Biochemist: The target is a DUF4864 domain-containing protein from a Paracoccaceae bacterium: MKTIIFSLFLLIWPTASFASDTDTIEIQETISQQISSFQVDDFEKAFTFASPSIKSMFGNSKNFGKMVRRGFPMVWRTKGVTYLELSILNGDPVQRVMITDINAEIFILNYIMTKTDKGWKIRGVTIDERPST

The starting binder is a nanobody: EVQLVESGGGLVQAGGSLRLFCAASGFTVSNTWMAWLRQAPGKRREWVALILAGDITVYADSVKDRFTISRDNAKNTVSLQMNSLKPEDTAIYFCARLDNLIILLWGQGTQVTVSS

The two are predicted to dock like this:
Amino acid sequence: MKTIIFSLFLLIWPTASFASDTDTIEIQETISQQISSFQVDDFEKAFTFASPSIKSMFGNSKNFGKMVRRGFPMVWRTKGVTYLELSILNGDPVQRVMITDINAEIFILNYIMTKTDKGWKIRGVTIDERPST
Amino acid sequence: EVQLVESGGGLVQAGGSLRLFCAASGFTVSNTWMAWLRQAPGKRREWVALILAGDITVYADSVKDRFTISRDNAKNTVSLQMNSLKPEDTAIYFCARLDNLIILLWGQGTQVTVSS
Repeated sequence: MKTIIFSLFLLIWPTASFASDTDTIEIQETISQQISSFQVDDFEKAFTFASPSIKSMFGNSKNFGKMVRRGFPMVWRTKGVTYLELSILNGDPVQRVMITDINAEIFILNYIMTKTDKGWKIRGVTIDERPST
Repeated sequence: EVQLVESGGGLVQAGGSLRLFCAASGFTVSNTWMAWLRQAPGKRREWVALILAGDITVYADSVKDRFTISRDNAKNTVSLQMNSLKPEDTAIYFCARLDNLIILLWGQGTQVTVSS
């Protein structure tokens, strides 16, 4: 009885996180460029980093800028930006960012990112709830 | 079950007024980001008005000074007062609950038709 065993060459792909080092750099650059644009009231440039869904929601950079100044004042005038963990939620990368505002108050923001044909875009931003004193 | 139910839509002549209501159940509207959006036939859904925590309001340029978003915490409702209506305001109007910039929940919509 002859048994011929053909060994199948298995290509072992390295297991990588959903976000590569290149993706992490690009995500953080996108967020940094938008925050930098806010500091000089360049809402037209800042709006270019928003996803198609955010652009459709606000229609133009002027409306987007009104929302940012009223809803996210800590990124409109920012003292410090620190990138925390990058994770995946429902298939989307989520970059946590620690923001120090101009009053030295600390905020934790979650940037939900999406990849488009024009690179990484910001699909949404949430602010972690903080306990009151 | 969390729900949003819009009401108050209808047919109105240009220059007229209409008030939309959004009744929320399964959560409280107080200190919640709530929005009105609209969708005209063949167009993308667009933002109309936003009410943030602390009752801070933001409006699209096309409706500024004509529309007013407000909330009634006792009735757990959000409303949109629409004045000086134009034919361009014709759309299905949706109430939405947000977590900041993430839309969590839509209502079914209410039709507003503005005739000349």

How does it sit?

Structural biologist: All structures and binding effects here are computed, not measured. Numbering runs sequentially along each chain. The binder's CDR3 pairs with a target strand at Val125, CDR2 lies against a helix bearing target Lys66, Met67 and Arg70, and CDR1 meets target Gly71 and Phe72. Framework Trp47 rests on target Met57 and Phe58, while framework Asp61 forms salt bridges with target Lys62 and Lys66.

Biochemist: In CDR3, Leu101 contacts target Phe58, Met67, Phe72 and Val125, and Ile102 contacts target Ile112 and Gly124. L101I with I102Y: keep or toss?

Structural biologist: Toss; predicted binding worsens. No reliable pose emerges. Branching nearer the backbone at 101 or a bulky ring at 102 may fit poorly along the strand.

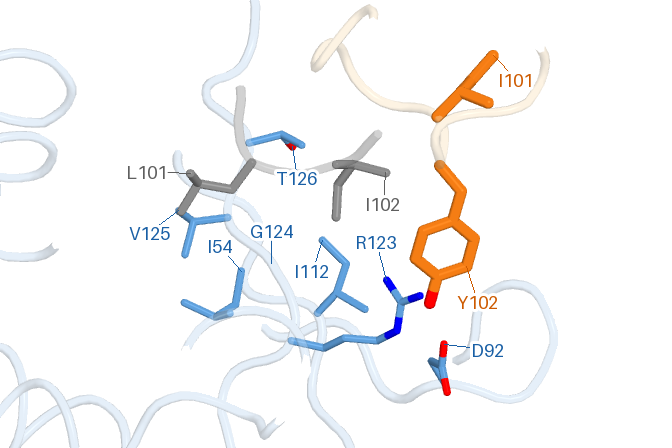
L101I and I102Y overlaid on the earlier pose near target Ile112 and Val125, with old side chains gray, new ones orange and target residues blue. The close-ups each come from a single predicted structure, whose polar contacts are dashed; a bond that most other predictions lack is treated as absent in the text.

Biochemist: In CDR2, Leu50 grazes target Met67 and Ile56 leans on target Arg70. I claim L50M with I56Y binds better. Agree?

Structural biologist: Disagree; predicted binding is about equal, so neither is kept. Met50 reaches target Phe58 while Tyr56 only brushes Arg70, perhaps an even trade.

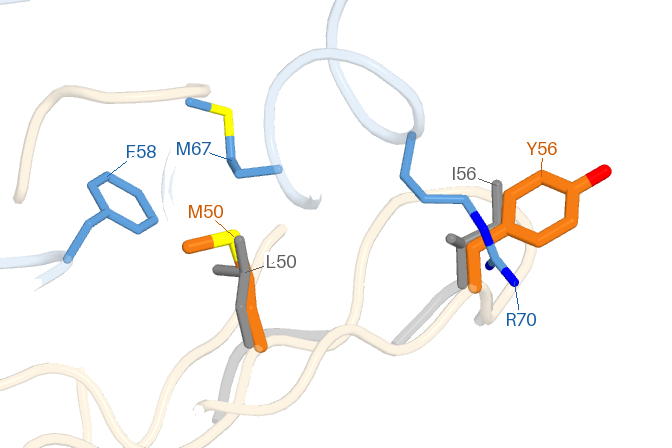
L50M and I56Y beside target Phe58, Met67 and Arg70.

Biochemist: CDR1's Trp33 covers target Gly71 and Phe72. How does W33T, with I56D beside target Arg70, affect the bound state?

Structural biologist: The modelled complex is greatly destabilised, with no dependable pose. Both substitutions remove nonpolar surface, but I can't tell which matters.

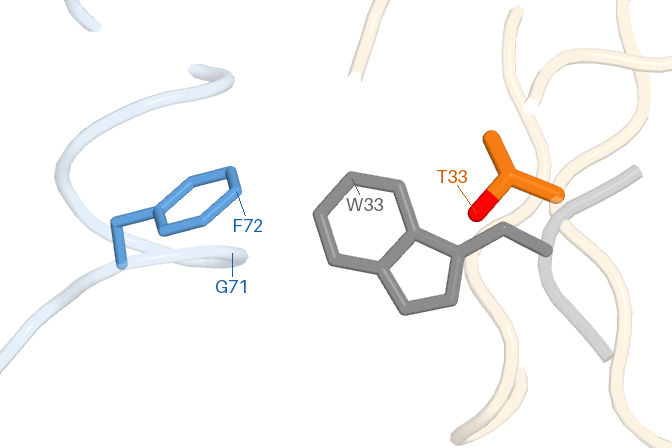
W33T beside target Gly71 and Phe72.

Biochemist: CDR2's Leu52 lies against target Arg70, with Leu50 near target Met67. Does L50G with L52N strengthen the hold?

Structural biologist: No, predicted binding gets much weaker, and the placement is uncertain. Losing both leucines may strip hydrophobic support from the face meeting the helix.

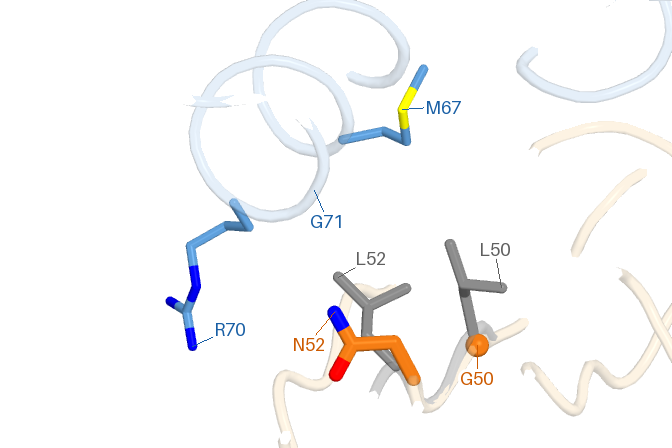
L50G and L52N overlaid on the earlier pose near target Met67, Arg70 and Gly71.

Biochemist: CDR1's Val29 has no stable target contact. CDR3's Asn100 touches target Phe72 and Thr126 and hydrogen-bonds to the backbone of target Ile127. Should V29I with N100G enter affinity maturation?

Structural biologist: Yes; the pair is predicted to boost binding, giving the best design so far. Ile29 stays off the target, and Gly100 only skims it. Glycine may let the loop settle more easily, though its effect isn't isolated.

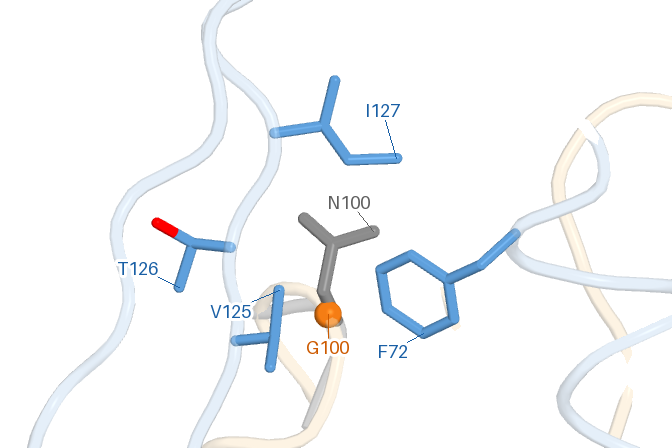
N100G beside target Phe72, Val125, Thr126 and Ile127.

Biochemist: CDR2's Ala53 and Gly54 make no lasting target contact. A53H with G54Y: keep or toss?

Structural biologist: Either; predicted binding hardly changes, and they aren't carried forward. His53 grazes target Gly71 and Tyr54 finds no partner, so the added bulk apparently buys little.

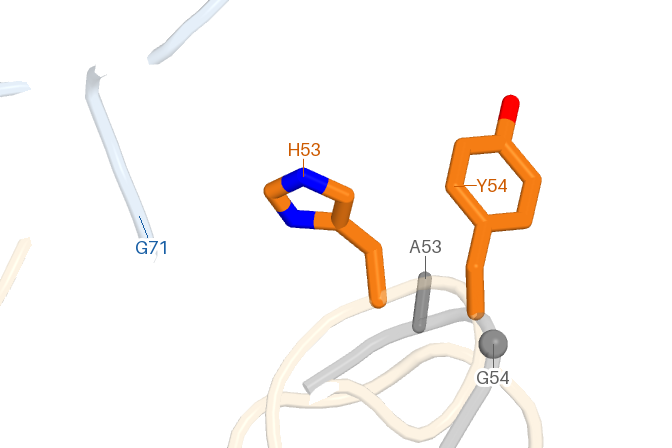
A53H and G54Y near target Gly71.

Biochemist: Binder Gly100 skims the strand, while Leu101 nestles among target Ile54, Phe58, Met67 and Phe72. Suppose I say G100A with L101N binds better?

Structural biologist: I disagree; it is predicted to bind far worse, without a trustworthy pose. Asparagine probably suits that oily pocket poorly, and alanine may restrict the loop.

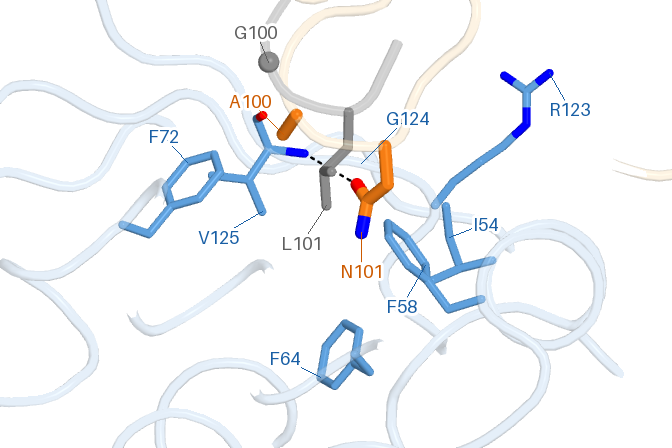
G100A and L101N near target Ile54, Phe58, Phe72 and Val125.

Biochemist: CDR2's Tyr59 makes a backbone hydrogen bond to target Lys66, and CDR3's Asp99 touches target Thr126. What does Y59F with D99G do to the bound state?

Structural biologist: It is strongly destabilised in the prediction, leaving no reliable contacts to read. Consecutive glycines might make CDR3 too floppy, but the lost tyrosine hydroxyl could also matter.

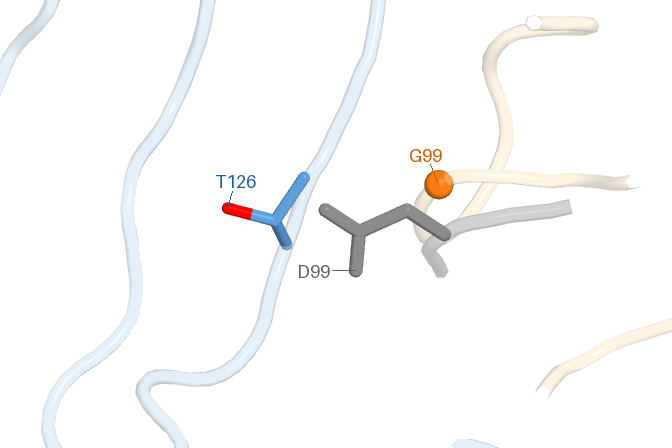
D99G beside target Thr126.

Biochemist: Binder Asp99 and Ile102 both touch target Thr126, and Ile102 also meets target Ile112 and Gly124. Does D99W with I102L tighten the grip?

Structural biologist: No, computed binding weakens. Trp99 keeps the Thr126 contact, but Leu102 merely brushes target Arg123 and Thr126. Lost packing against the strands is a plausible cause.

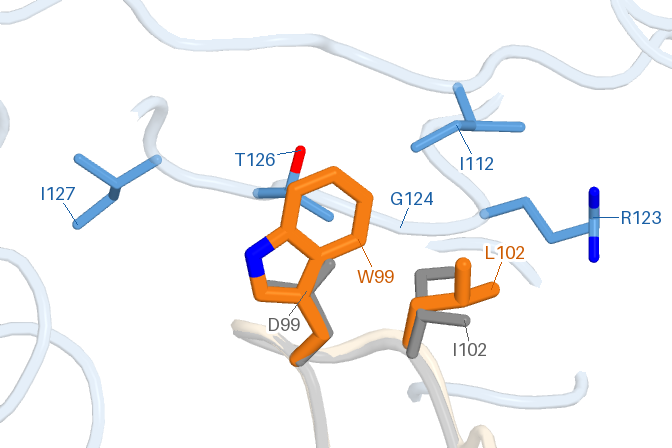
D99W and I102L near target Ile112, Arg123, Gly124 and Thr126.

Biochemist: Binder Ala53 sits off the target, and Tyr59's backbone bonds to target Lys66. Should A53H with Y59E go forward?

Structural biologist: Yes; predicted binding improves, making this the best design so far. His53 has no steady contact, and Glu59 only grazes Lys66, though its negative charge may suit that basic helix. Binder Leu98 gains target Met57, Ile102 gains target Arg123, and the backbone bond with target Val125 shifts from Leu101 to Gly100. Neither substitution earns sole credit.

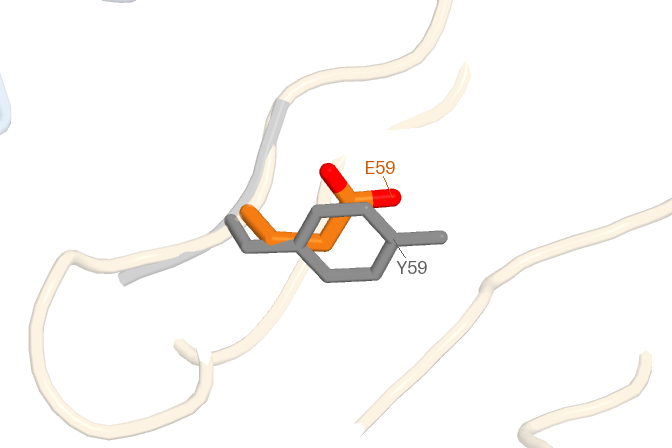
Y59E, with no target residue close enough to draw.

Biochemist: Binder Leu101 occupies the pocket around target Phe58, and Ile102 rests on target Ile112, Arg123 and Gly124. L101Y with I102V: keep or toss?

Structural biologist: Toss; modelled binding worsens. Tyr101 touches more of the target, but Val102 loses Ile112 and Arg123, and binder Leu98 and Ile103 leave target Met57. The larger ring may displace the loop.

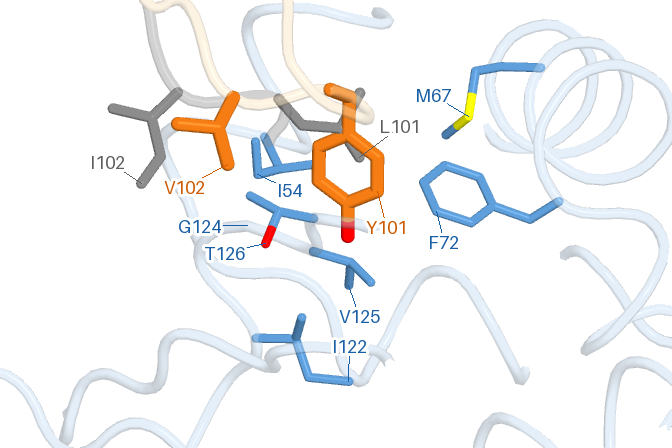
L101Y and I102V near target Ile54, Met67, Phe72 and Gly124.

Biochemist: From those same pocket and strand contacts, I claim L101Y with I102R beats the best design so far. Agree?

Structural biologist: Disagree; predicted binding is far worse. Arg102 forms a salt bridge with target Asp92 but sits near the positive target Arg123. Since Tyr101 is shared with the previous variant, arginine looks worse than valine here, probably through repulsion and lost packing.

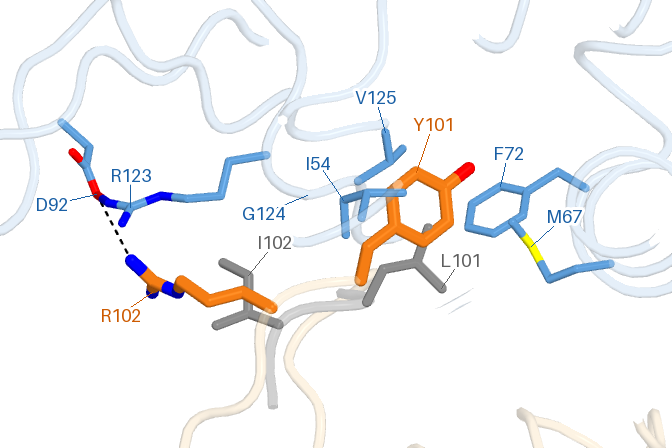
L101Y and I102R near target Phe72, Asp92 and Arg123.

Biochemist: CDR2's Thr57 makes a backbone hydrogen bond to target Arg70, and Ile102 still lies on the strands. How does T57N with I102L affect the complex?

Structural biologist: It is predicted to be destabilised. Asn57 loses steady contact, binder Ile56 leaves Arg70, and Leu102 shifts to target Thr126. Leucine again misses target Ile112, suggesting that shape matters as well as hydrophobicity.

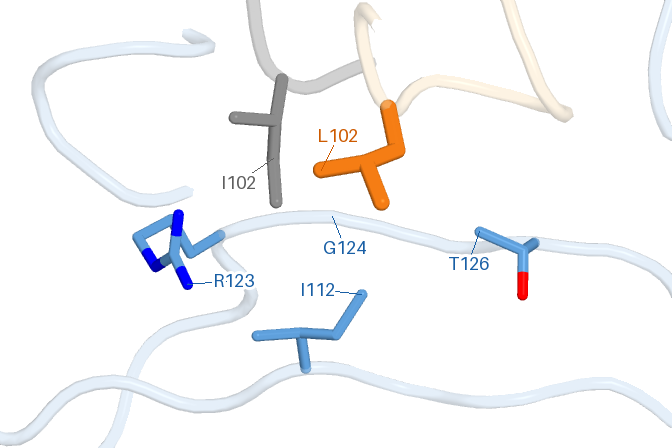
I102L beside target Ile112, Arg123, Gly124 and Thr126.

Biochemist: Binder Trp33 covers target Gly71 and Phe72, while Asp99 now just grazes target Thr126. Does W33Y with D99T strengthen the hold?

Structural biologist: Yes, predicted binding strengthens, and this becomes the best design so far. Both new residues touch only lightly, but binder His53 now hydrogen-bonds to Gly71's backbone and binder Val58 meets target Met67. A smaller residue at 33 may let CDR2 settle against the helix, though Thr99 could contribute.

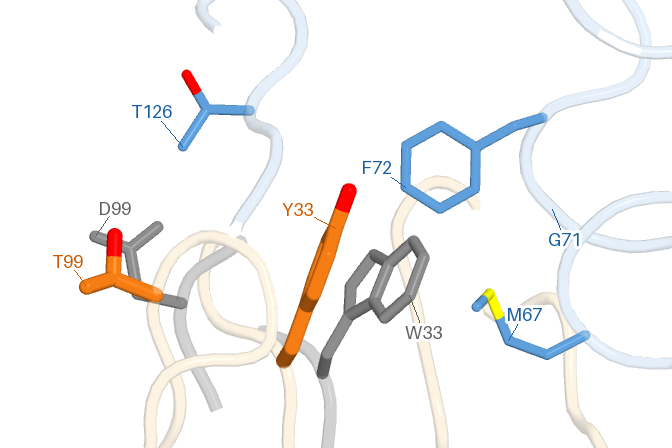
W33Y and D99T near target Met67, Gly71, Phe72 and Thr126.

Biochemist: Binder Tyr33 brushes target Phe72, and Leu52 brushes target Gly71. Does Y33E with L52M belong in affinity maturation?

Structural biologist: Yes; binding is expected to improve, so this is now the best design so far. Glu33 makes no stable contact, while Met52 settles onto Gly71. Flexible methionine may fit that shallow surface better, but the two effects aren't separated.

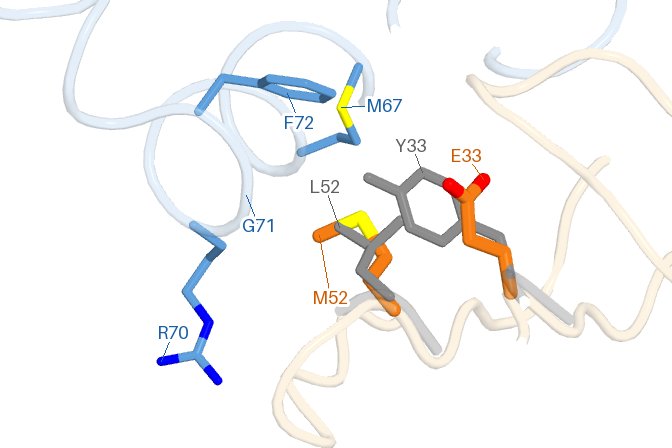
Y33E and L52M near target Met67, Arg70, Gly71 and Phe72.

Biochemist: CDR2's Val58 sits against target Lys66, Met67 and Arg70, and Ile102 against target Ile112, Arg123 and Gly124. V58M with I102W: keep or toss?

Structural biologist: Toss; predicted binding worsens sharply. Met58 trades Arg70 for target Asn63, Trp102 retains only Arg123, and binder Glu59 and Asp61 lose backbone hydrogen bonds to the helix. The extra bulk may pry the surfaces apart.

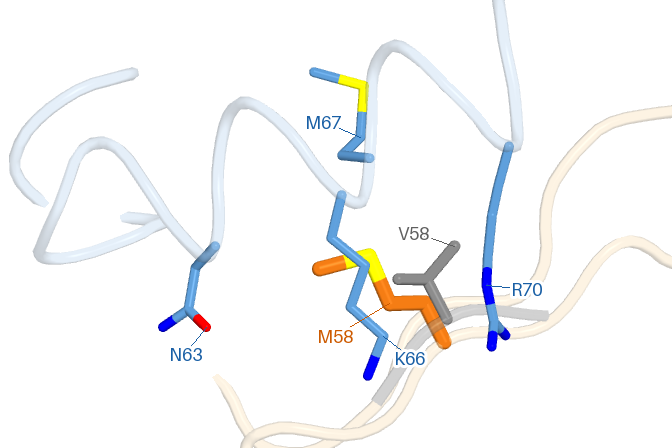
V58M beside target Asn63, Lys66, Met67 and Arg70.

Biochemist: Binder Leu50 grazes target Met67, and Gly100 pairs backbones with target Val125. My claim is that L50F with G100Y binds better.

Structural biologist: I disagree; computed binding is far worse, with no convincing pose. Either ring could crowd the interface, and tyrosine may disfavor a backbone shape that glycine allows.

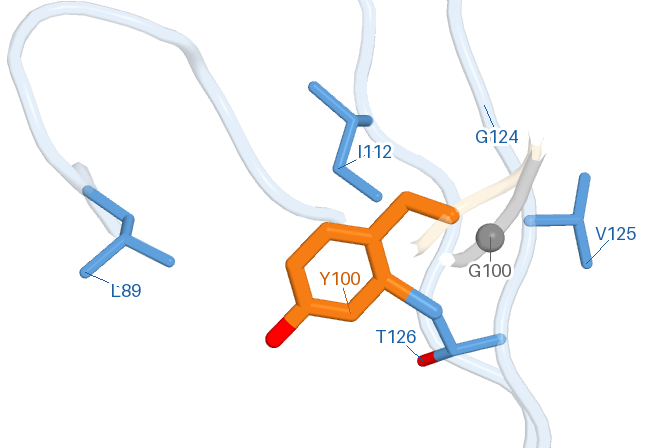
G100Y near target Leu89, Ile112, Val125 and Thr126.

Biochemist: Which design comes out best overall?

Structural biologist: The one carrying V29I, W33E, L52M, A53H, Y59E, D99T and N100G relative to the start. It is predicted to bind far better, with a confidently modelled interface: EVQLVESGGGLVQAGGSLRLFCAASGFTISNTEMAWLRQAPGKRREWVALIMHGDITVEADSVKDRFTISRDNAKNTVSLQMNSLKPEDTAIYFCARLTGLIILLWGQGTQVTVSS

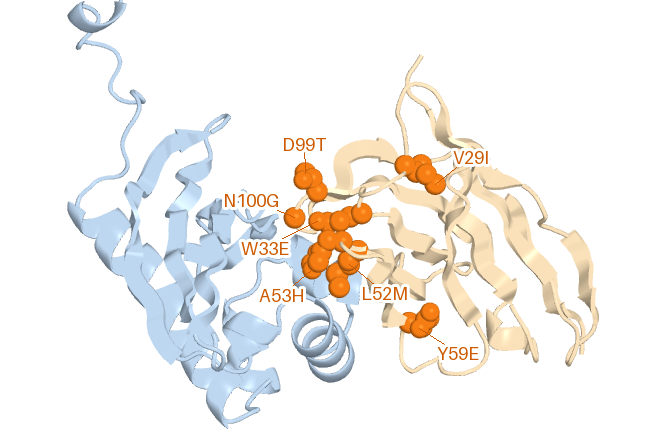
The final complex, with the target pale blue, the binder pale orange and side chains that differ from the start as orange spheres.

Biochemist: So what does this target want from a binder?

Structural biologist: The predictions favor a hydrophobic CDR3, with Leu101 against target Phe58 and Met67, Ile102 on target Ile112, Arg123 and Gly124, and Leu98 and Ile103 joining framework Trp47 around target Met57. Glycine suits binder position 100, where the backbone pairs with target Val125.

Along the helix, they favor compact Val58, Ile56 against target Arg70, Met52 and His53 at target Gly71, and acidic Glu59 and Asp61 near the target's lysines. Binder position 33 needs no aromatic ring.

They disfavor polar or aromatic residues at binder position 101, larger ones at 58 or 100, and glycine at 50 or 99. Every variant replacing Ile102 fares worse, and positive charge there looks especially unsuitable. Because the substitutions come in pairs, these preferences for single positions remain inferences.